A tryptophan on a helix, close to a cysteine-bearing loop, is the most distinctive residue of this site on a RING-type domain-containing protein from Tylenchina.

Target sequence, possibly one domain of the protein: MPEYVDEHNTTEDPHDFLLIARLLLESGVHEHFGLTFEELFPNQPVGASPKVILELEKVQAKNAPPKDQCPICLGLFEDELEAILLKLPCKHLFHKKCIIPWLEKAATCPYCRSDLPTDDELYEEFKRQQSRAQQRNADLEELHNSMYS

Starting binder, a 126-residue nanobody: QVQLVESGGGLVQAGDSLRLSCAASGRTDNIYGMGWFRQALGKEREFVAVIGGNGGGAYYTDSVKGRFTISRDNAKNTVYLQMNSLKPEDTAVYYCARAVAGGRGEISTPGNYDYWGQGTQVTVSS

None of these binders was made or assayed, so all structures and outcomes are computed. Numbering is sequential along each chain rather than by an antibody scheme. The starting design had no reliable pose on the target.

## Trial 1: Val100Gln

Val100Gln in CDR3 was modeled, and it appeared to leave binding about the same. Neither version settled into a dependable pose, so no contacts could be compared. Valine stayed.

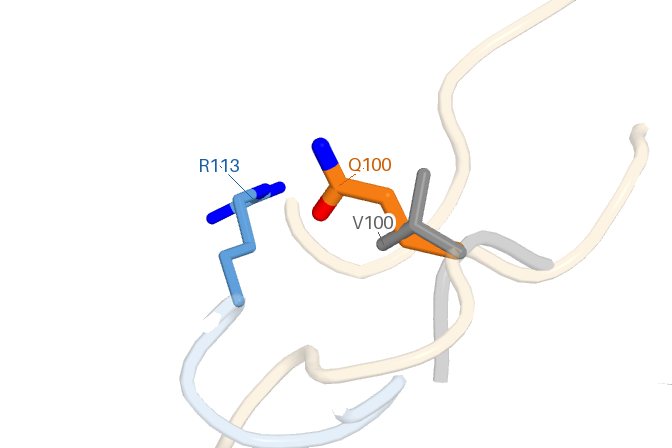
Val100Gln near target Arg113, with the old side chain gray, the new one orange and target residues blue. Each close-up shows one of several predicted models, with close polar atoms joined by dashes; only those that persist from model to model count as bonds in the text.

## Trial 2: Gly56Leu

Modeling Gly56Leu in CDR2 suggested poorer binding. The pose remained uncertain, leaving the decline unexplained, and glycine was retained.

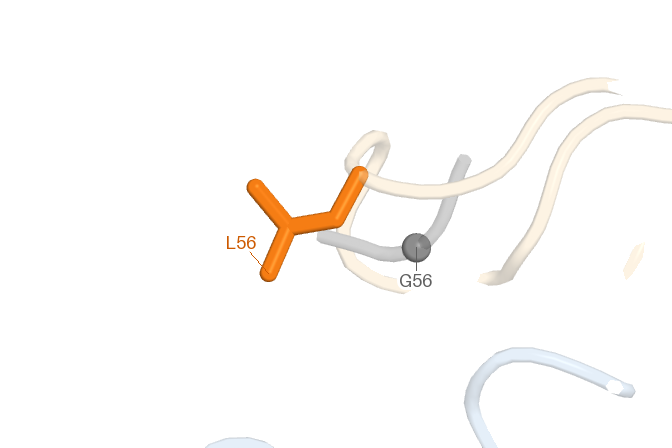
Gly56Leu, with no target residue close enough to be drawn.

## Trial 3: Gly57Asn

With Gly57Asn in CDR2, predicted binding went up. A defined pose emerged, with the backbone of Asn57 hydrogen-bonded to that of target Cys73. Asparagine is less flexible than glycine and may have steadied the loop for this pairing. This became the best design so far.

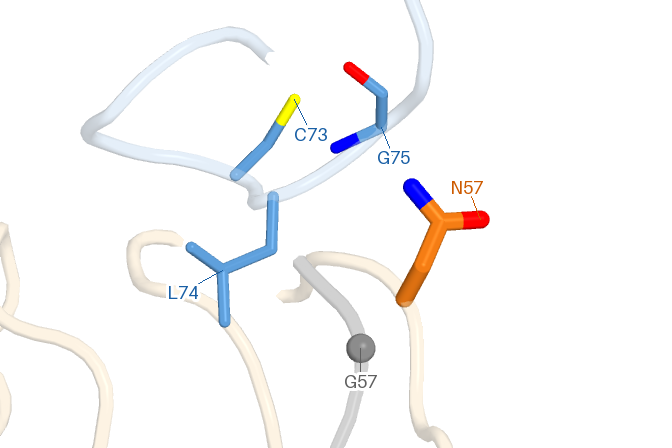
Gly57Asn beside target Cys73, Leu74 and Gly75.

## Trial 4: Ile107Gln

For Ile107Gln in CDR3, the prediction was essentially flat. Isoleucine had only grazed target Gln69, and glutamine grazed both Gln69 and Leu74. Binder Gly103 lost a backbone hydrogen bond to Gln69 without evident cost. The mutation was set aside.

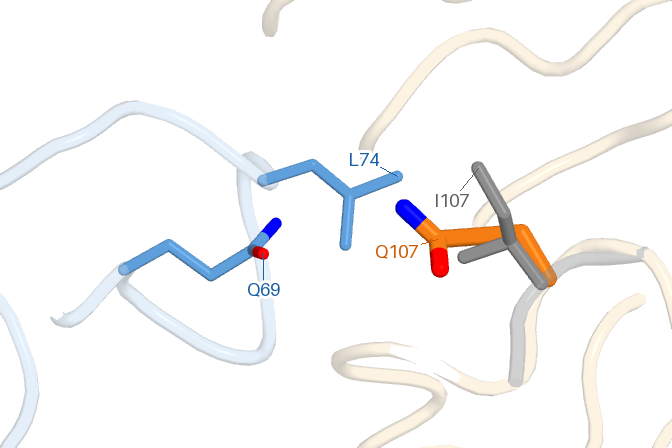
Ile107Gln near target Gln69 and Leu74.

## Trial 5: Ala101Phe

The next model carried Ala101Phe in CDR3, which appeared to enhance binding. Alanine had rested against target Tyr111, whereas phenylalanine reached target Ile72, Trp102 and Pro110, a nonpolar patch plausibly suited to an aromatic ring. Binder Asn57 also gained a hydrogen bond to the target's Cys73 backbone. Phe101 was carried forward alongside Asn57.

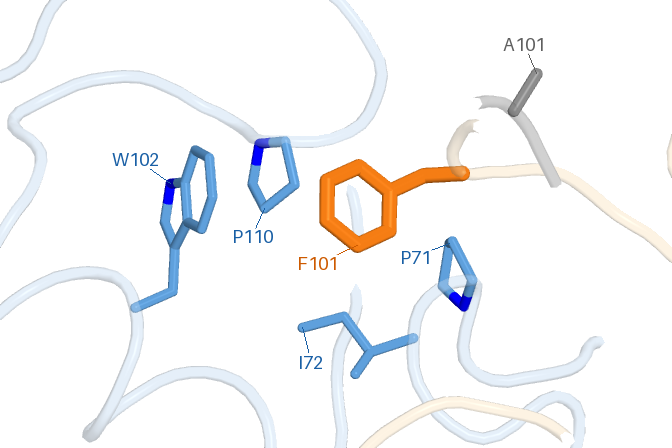
Ala101Phe among target Pro71, Ile72, Trp102 and Pro110.

## Trial 6: Asn54Ile

The calculation for Asn54Ile in CDR2 suggested weaker binding. Asparagine had brushed target Ile72 and Cys98. Isoleucine packed against target Cys98 and Pro101, and binder Tyr32 gained contact with target Trp102. The added packing did not explain the decline, and Asn54 stayed.

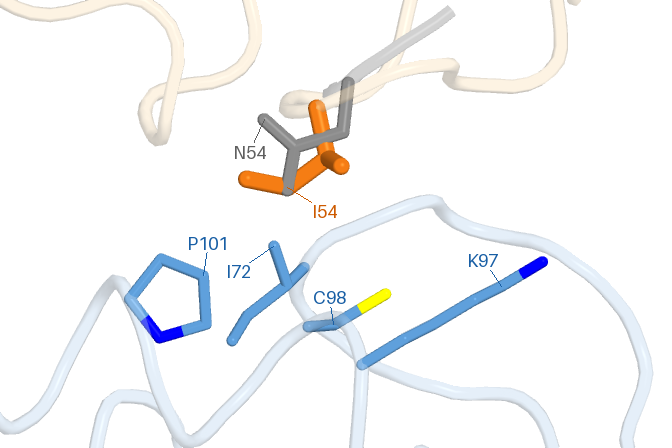
Asn54Ile near target Ile72, Lys97, Cys98 and Pro101.

## Trial 7: Gly103Asn

When Gly103Asn was introduced in CDR3, predicted binding rose. Glycine had made only glancing contact with target Gln69. Asparagine lay against target Asp68 and Leu93, paired backbone to backbone with Gln69, and hydrogen-bonded through its side chain to the backbones of Gln69 and Leu93.

Binder Gly102 and Gly105 also gained backbone hydrogen bonds to target Gln69, and binder Val100 settled against target Tyr111. The short amide probably anchored the loop by satisfying exposed backbone groups. Asn103 joined the best design so far.

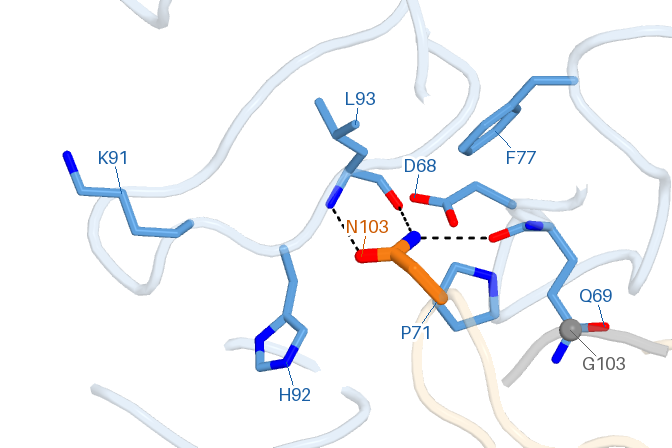
Gly103Asn among target Asp68, Gln69, Pro71, Phe77, Lys91, His92 and Leu93.

## Trial 8: Gly52Gln

The forecast for Gly52Gln in CDR2 was a large drop in binding. Glycine had skimmed target Ile72, Cys73 and Leu74, and with glutamine there was no longer a trustworthy pose. That close approach probably left too little room for a long side chain. Gly52 was kept.

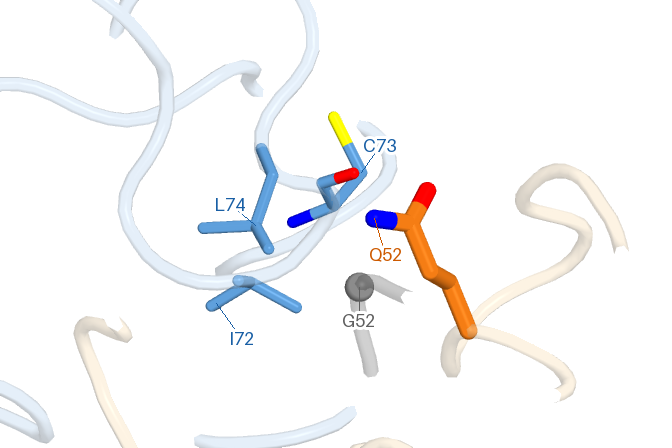
Gly52Gln with target Ile72, Cys73 and Leu74.

## Trial 9: Arg104Pro

Modeled next, Arg104Pro in CDR3 appeared to impair binding severely. Arginine's salt bridge to target Asp68 gave way to proline packing against target Gln69. Binder Phe101 moved from target Leu74, where it had by then settled, to Tyr111. Binder Val100 lost target Tyr111, and Asn57 lost its side-chain bond to target Cys73. Besides removing the charge, proline probably distorted the loop, and it was dropped.

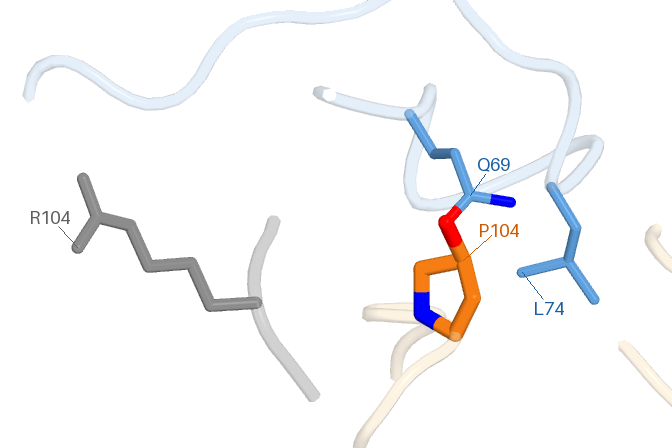
Arg104Pro near target Gln69 and Leu74.

## Trial 10: Arg104Lys

Modeling Arg104Lys suggested little change in binding. Lysine preserved the salt bridge to target Asp68 and also packed against it, implying that either positive side chain could serve. With no clear gain, arginine remained.

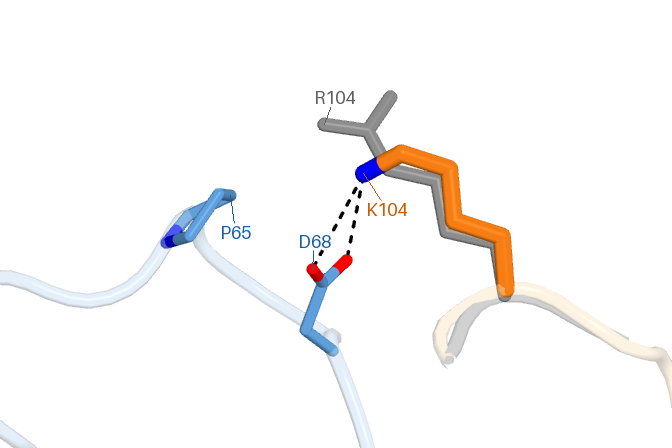
Arg104Lys near target Pro65 and Asp68.

## Trial 11: Ile31Thr

With Ile31Thr in CDR1, predicted binding stayed about level. Threonine kept isoleucine's contacts with target Ile72 and Trp102 but lost Pro110. Binder Arg27 gained packing against target Glu38, and binder Tyr32 against Trp102, perhaps compensating. Ile31 was retained.

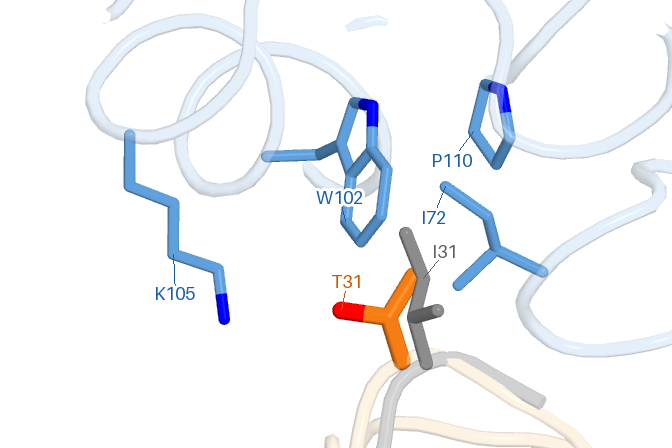
Ile31Thr near target Ile72, Trp102, Lys105 and Pro110.

## Trial 12: Tyr59Arg

For Tyr59Arg in CDR2, computed binding was roughly flat. Both side chains hydrogen-bonded to the backbone of target Leu74. Arginine gave up tyrosine's packing on that leucine but added a hydrogen bond to target Gln69, apparently an even trade. Tyrosine stayed.

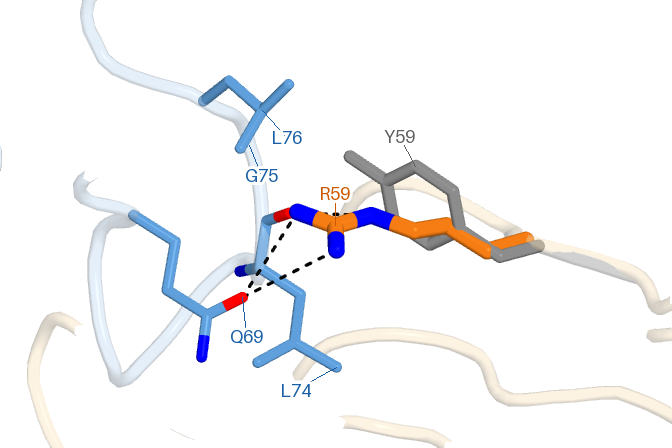
Tyr59Arg beside target Gln69, Leu74, Gly75 and Leu76.

## Trial 13: Gly102Asn

In the model, Gly102Asn in CDR3 appeared to leave binding largely unaffected. The backbone hydrogen bond to target Gln69 survived, and new packing against target Tyr111 brought no clear benefit. The mutation was not adopted.

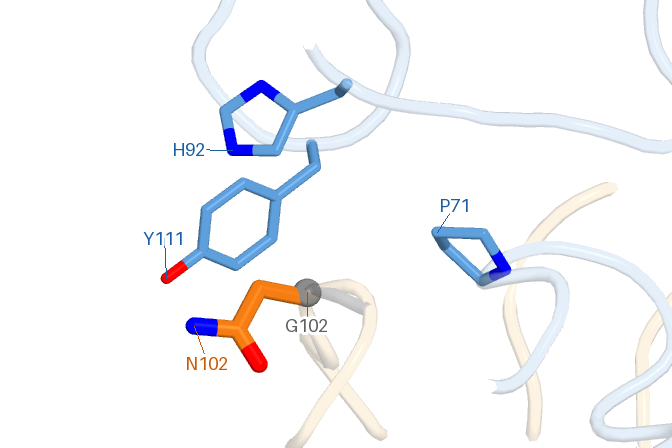
Gly102Asn near target Pro71, His92 and Tyr111.

## Trial 14: Gly53Phe

The calculation for Gly53Phe in CDR2 suggested similar binding. Phenylalanine kept the backbone pairing with target Ile72 and added packing against it. Binder Asn57 gained contact with target Leu74 but lost its backbone pairing with Cys73, which may have offset the additions. Gly53 remained.

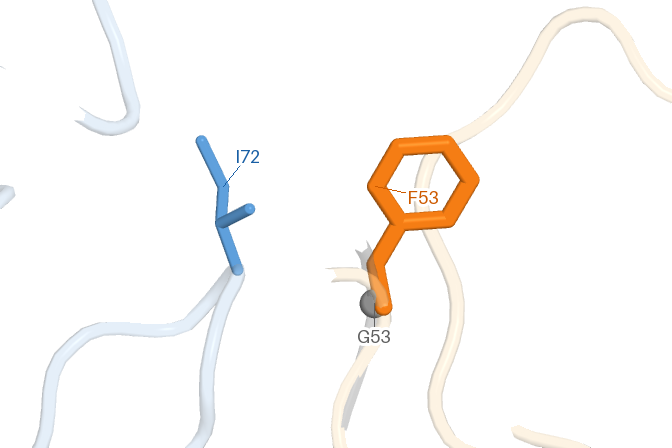
Gly53Phe against target Ile72.

## Trial 15: Arg98Val

When Arg98Val was made in CDR3, predicted binding fell sharply. Arginine had sat near the like charge of target Arg113, while valine made no lasting target contact. The pose shifted, and binder Ile31 lost target Ile72, Trp102 and Pro110. Binder Tyr32 took up the first two, and Asn57 packed against target Leu74. Despite the apparent repulsion, Arg98 may have supported the binder's loop arrangement, and it was kept.

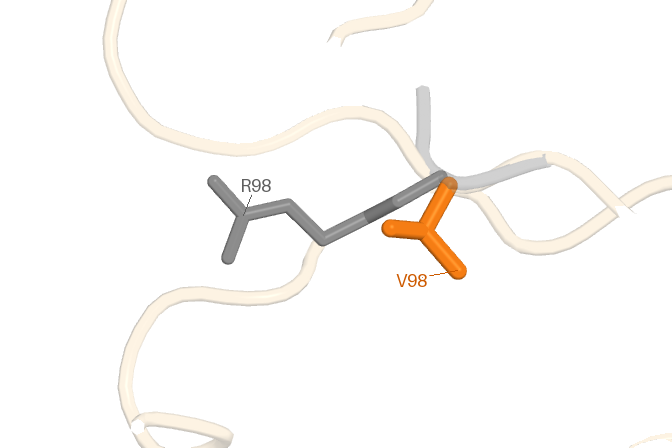
Arg98Val, with no target residue near enough to be shown.

## Trial 16: Gly102Leu

The prediction for Gly102Leu in CDR3 was a decline in binding. The backbone hydrogen bond to target Gln69 disappeared, and leucine only brushed target Pro71, Leu74 and Tyr111. Binder Phe101 gained target Pro71, Ile72 and Trp102, but binder Ile31 lost Pro110, Val100 lost Tyr111, and Asn57 lost its side-chain bond to Cys73.

Since asparagine had been tolerated here, the likely problem was that this bulkier, nonpolar residue displaced the loop. Gly102 stayed.

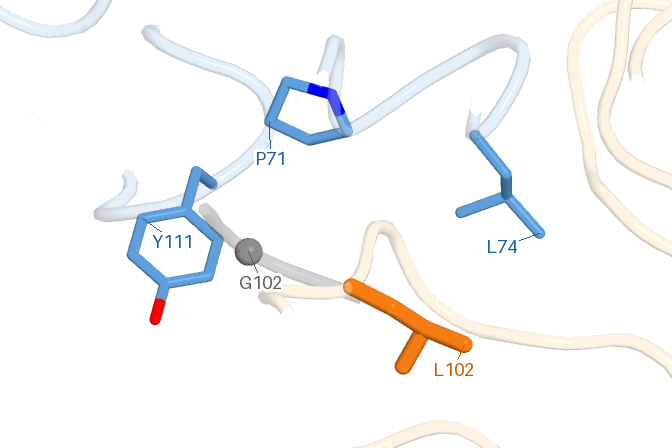
Gly102Leu near target Pro71, Leu74 and Tyr111.

## Trial 17: Arg104Phe

Arg104Phe in CDR3 was modeled and appeared to weaken binding. A backbone hydrogen bond to target Gln69 replaced the salt bridge to target Asp68. Together with the lysine and proline results, this pointed to a preference for positive charge, with proline probably paying an extra conformational cost. Arginine was retained.

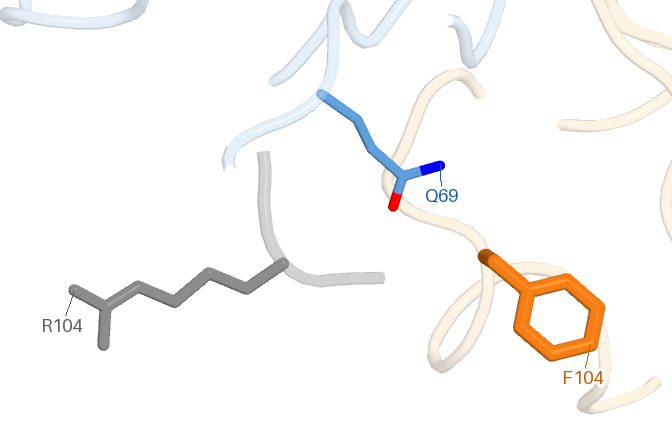
Arg104Phe beside target Gln69.

## The design and its target

The best design overall was Gly57Asn/Ala101Phe/Gly103Asn, with a confidently modeled interface and far better predicted binding than the start.

Final sequence: QVQLVESGGGLVQAGDSLRLSCAASGRTDNIYGMGWFRQALGKEREFVAVIGGNGGNAYYTDSVKGRFTISRDNAKNTVYLQMNSLKPEDTAVYYCARAVFGNRGEISTPGNYDYWGQGTQVTVSS

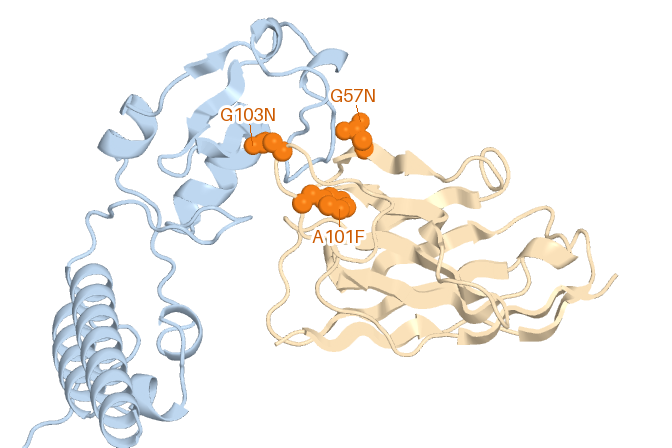
The final complex, with the target pale blue, the binder pale orange and the side chains that differ from the start as orange spheres.

The predictions favored a binder that hydrogen-bonded along the target loop from Asp68 to Leu74. In CDR2, Gly53, Asn57 and Tyr59 engaged the backbones of target Ile72, Cys73 and Leu74, respectively. In CDR3, Asn103 linked target Gln69 and Leu93, flanked by backbone bonds from Gly102 and Gly105 to Gln69. Short amides suited binder positions 57 and 103, and position 104 favored arginine or lysine facing target Asp68.

Nonpolar packing surrounded these bonds. An aromatic ring was favored over alanine at binder position 101, although its partners varied and it ended on target Leu74, as did binder Val50. Binder Val100 rested against target Tyr111, and Ile31 covered target Ile72, Trp102 and Pro110. Binder Asp29 also packed on Trp102 and formed a salt bridge with target Lys105, while binder Tyr32 bonded to the Pro110 backbone.

The models favored keeping binder Gly52, Arg98 and Arg104, since glutamine, valine and proline, respectively, caused the largest predicted losses. They also argued against isoleucine at 54, leucine at 56 or 102, and phenylalanine at 104. Extra packing alone was no reliable gain, and the predictions favored side chains that left the backbone hydrogen bonds and the Asp68 salt bridge intact.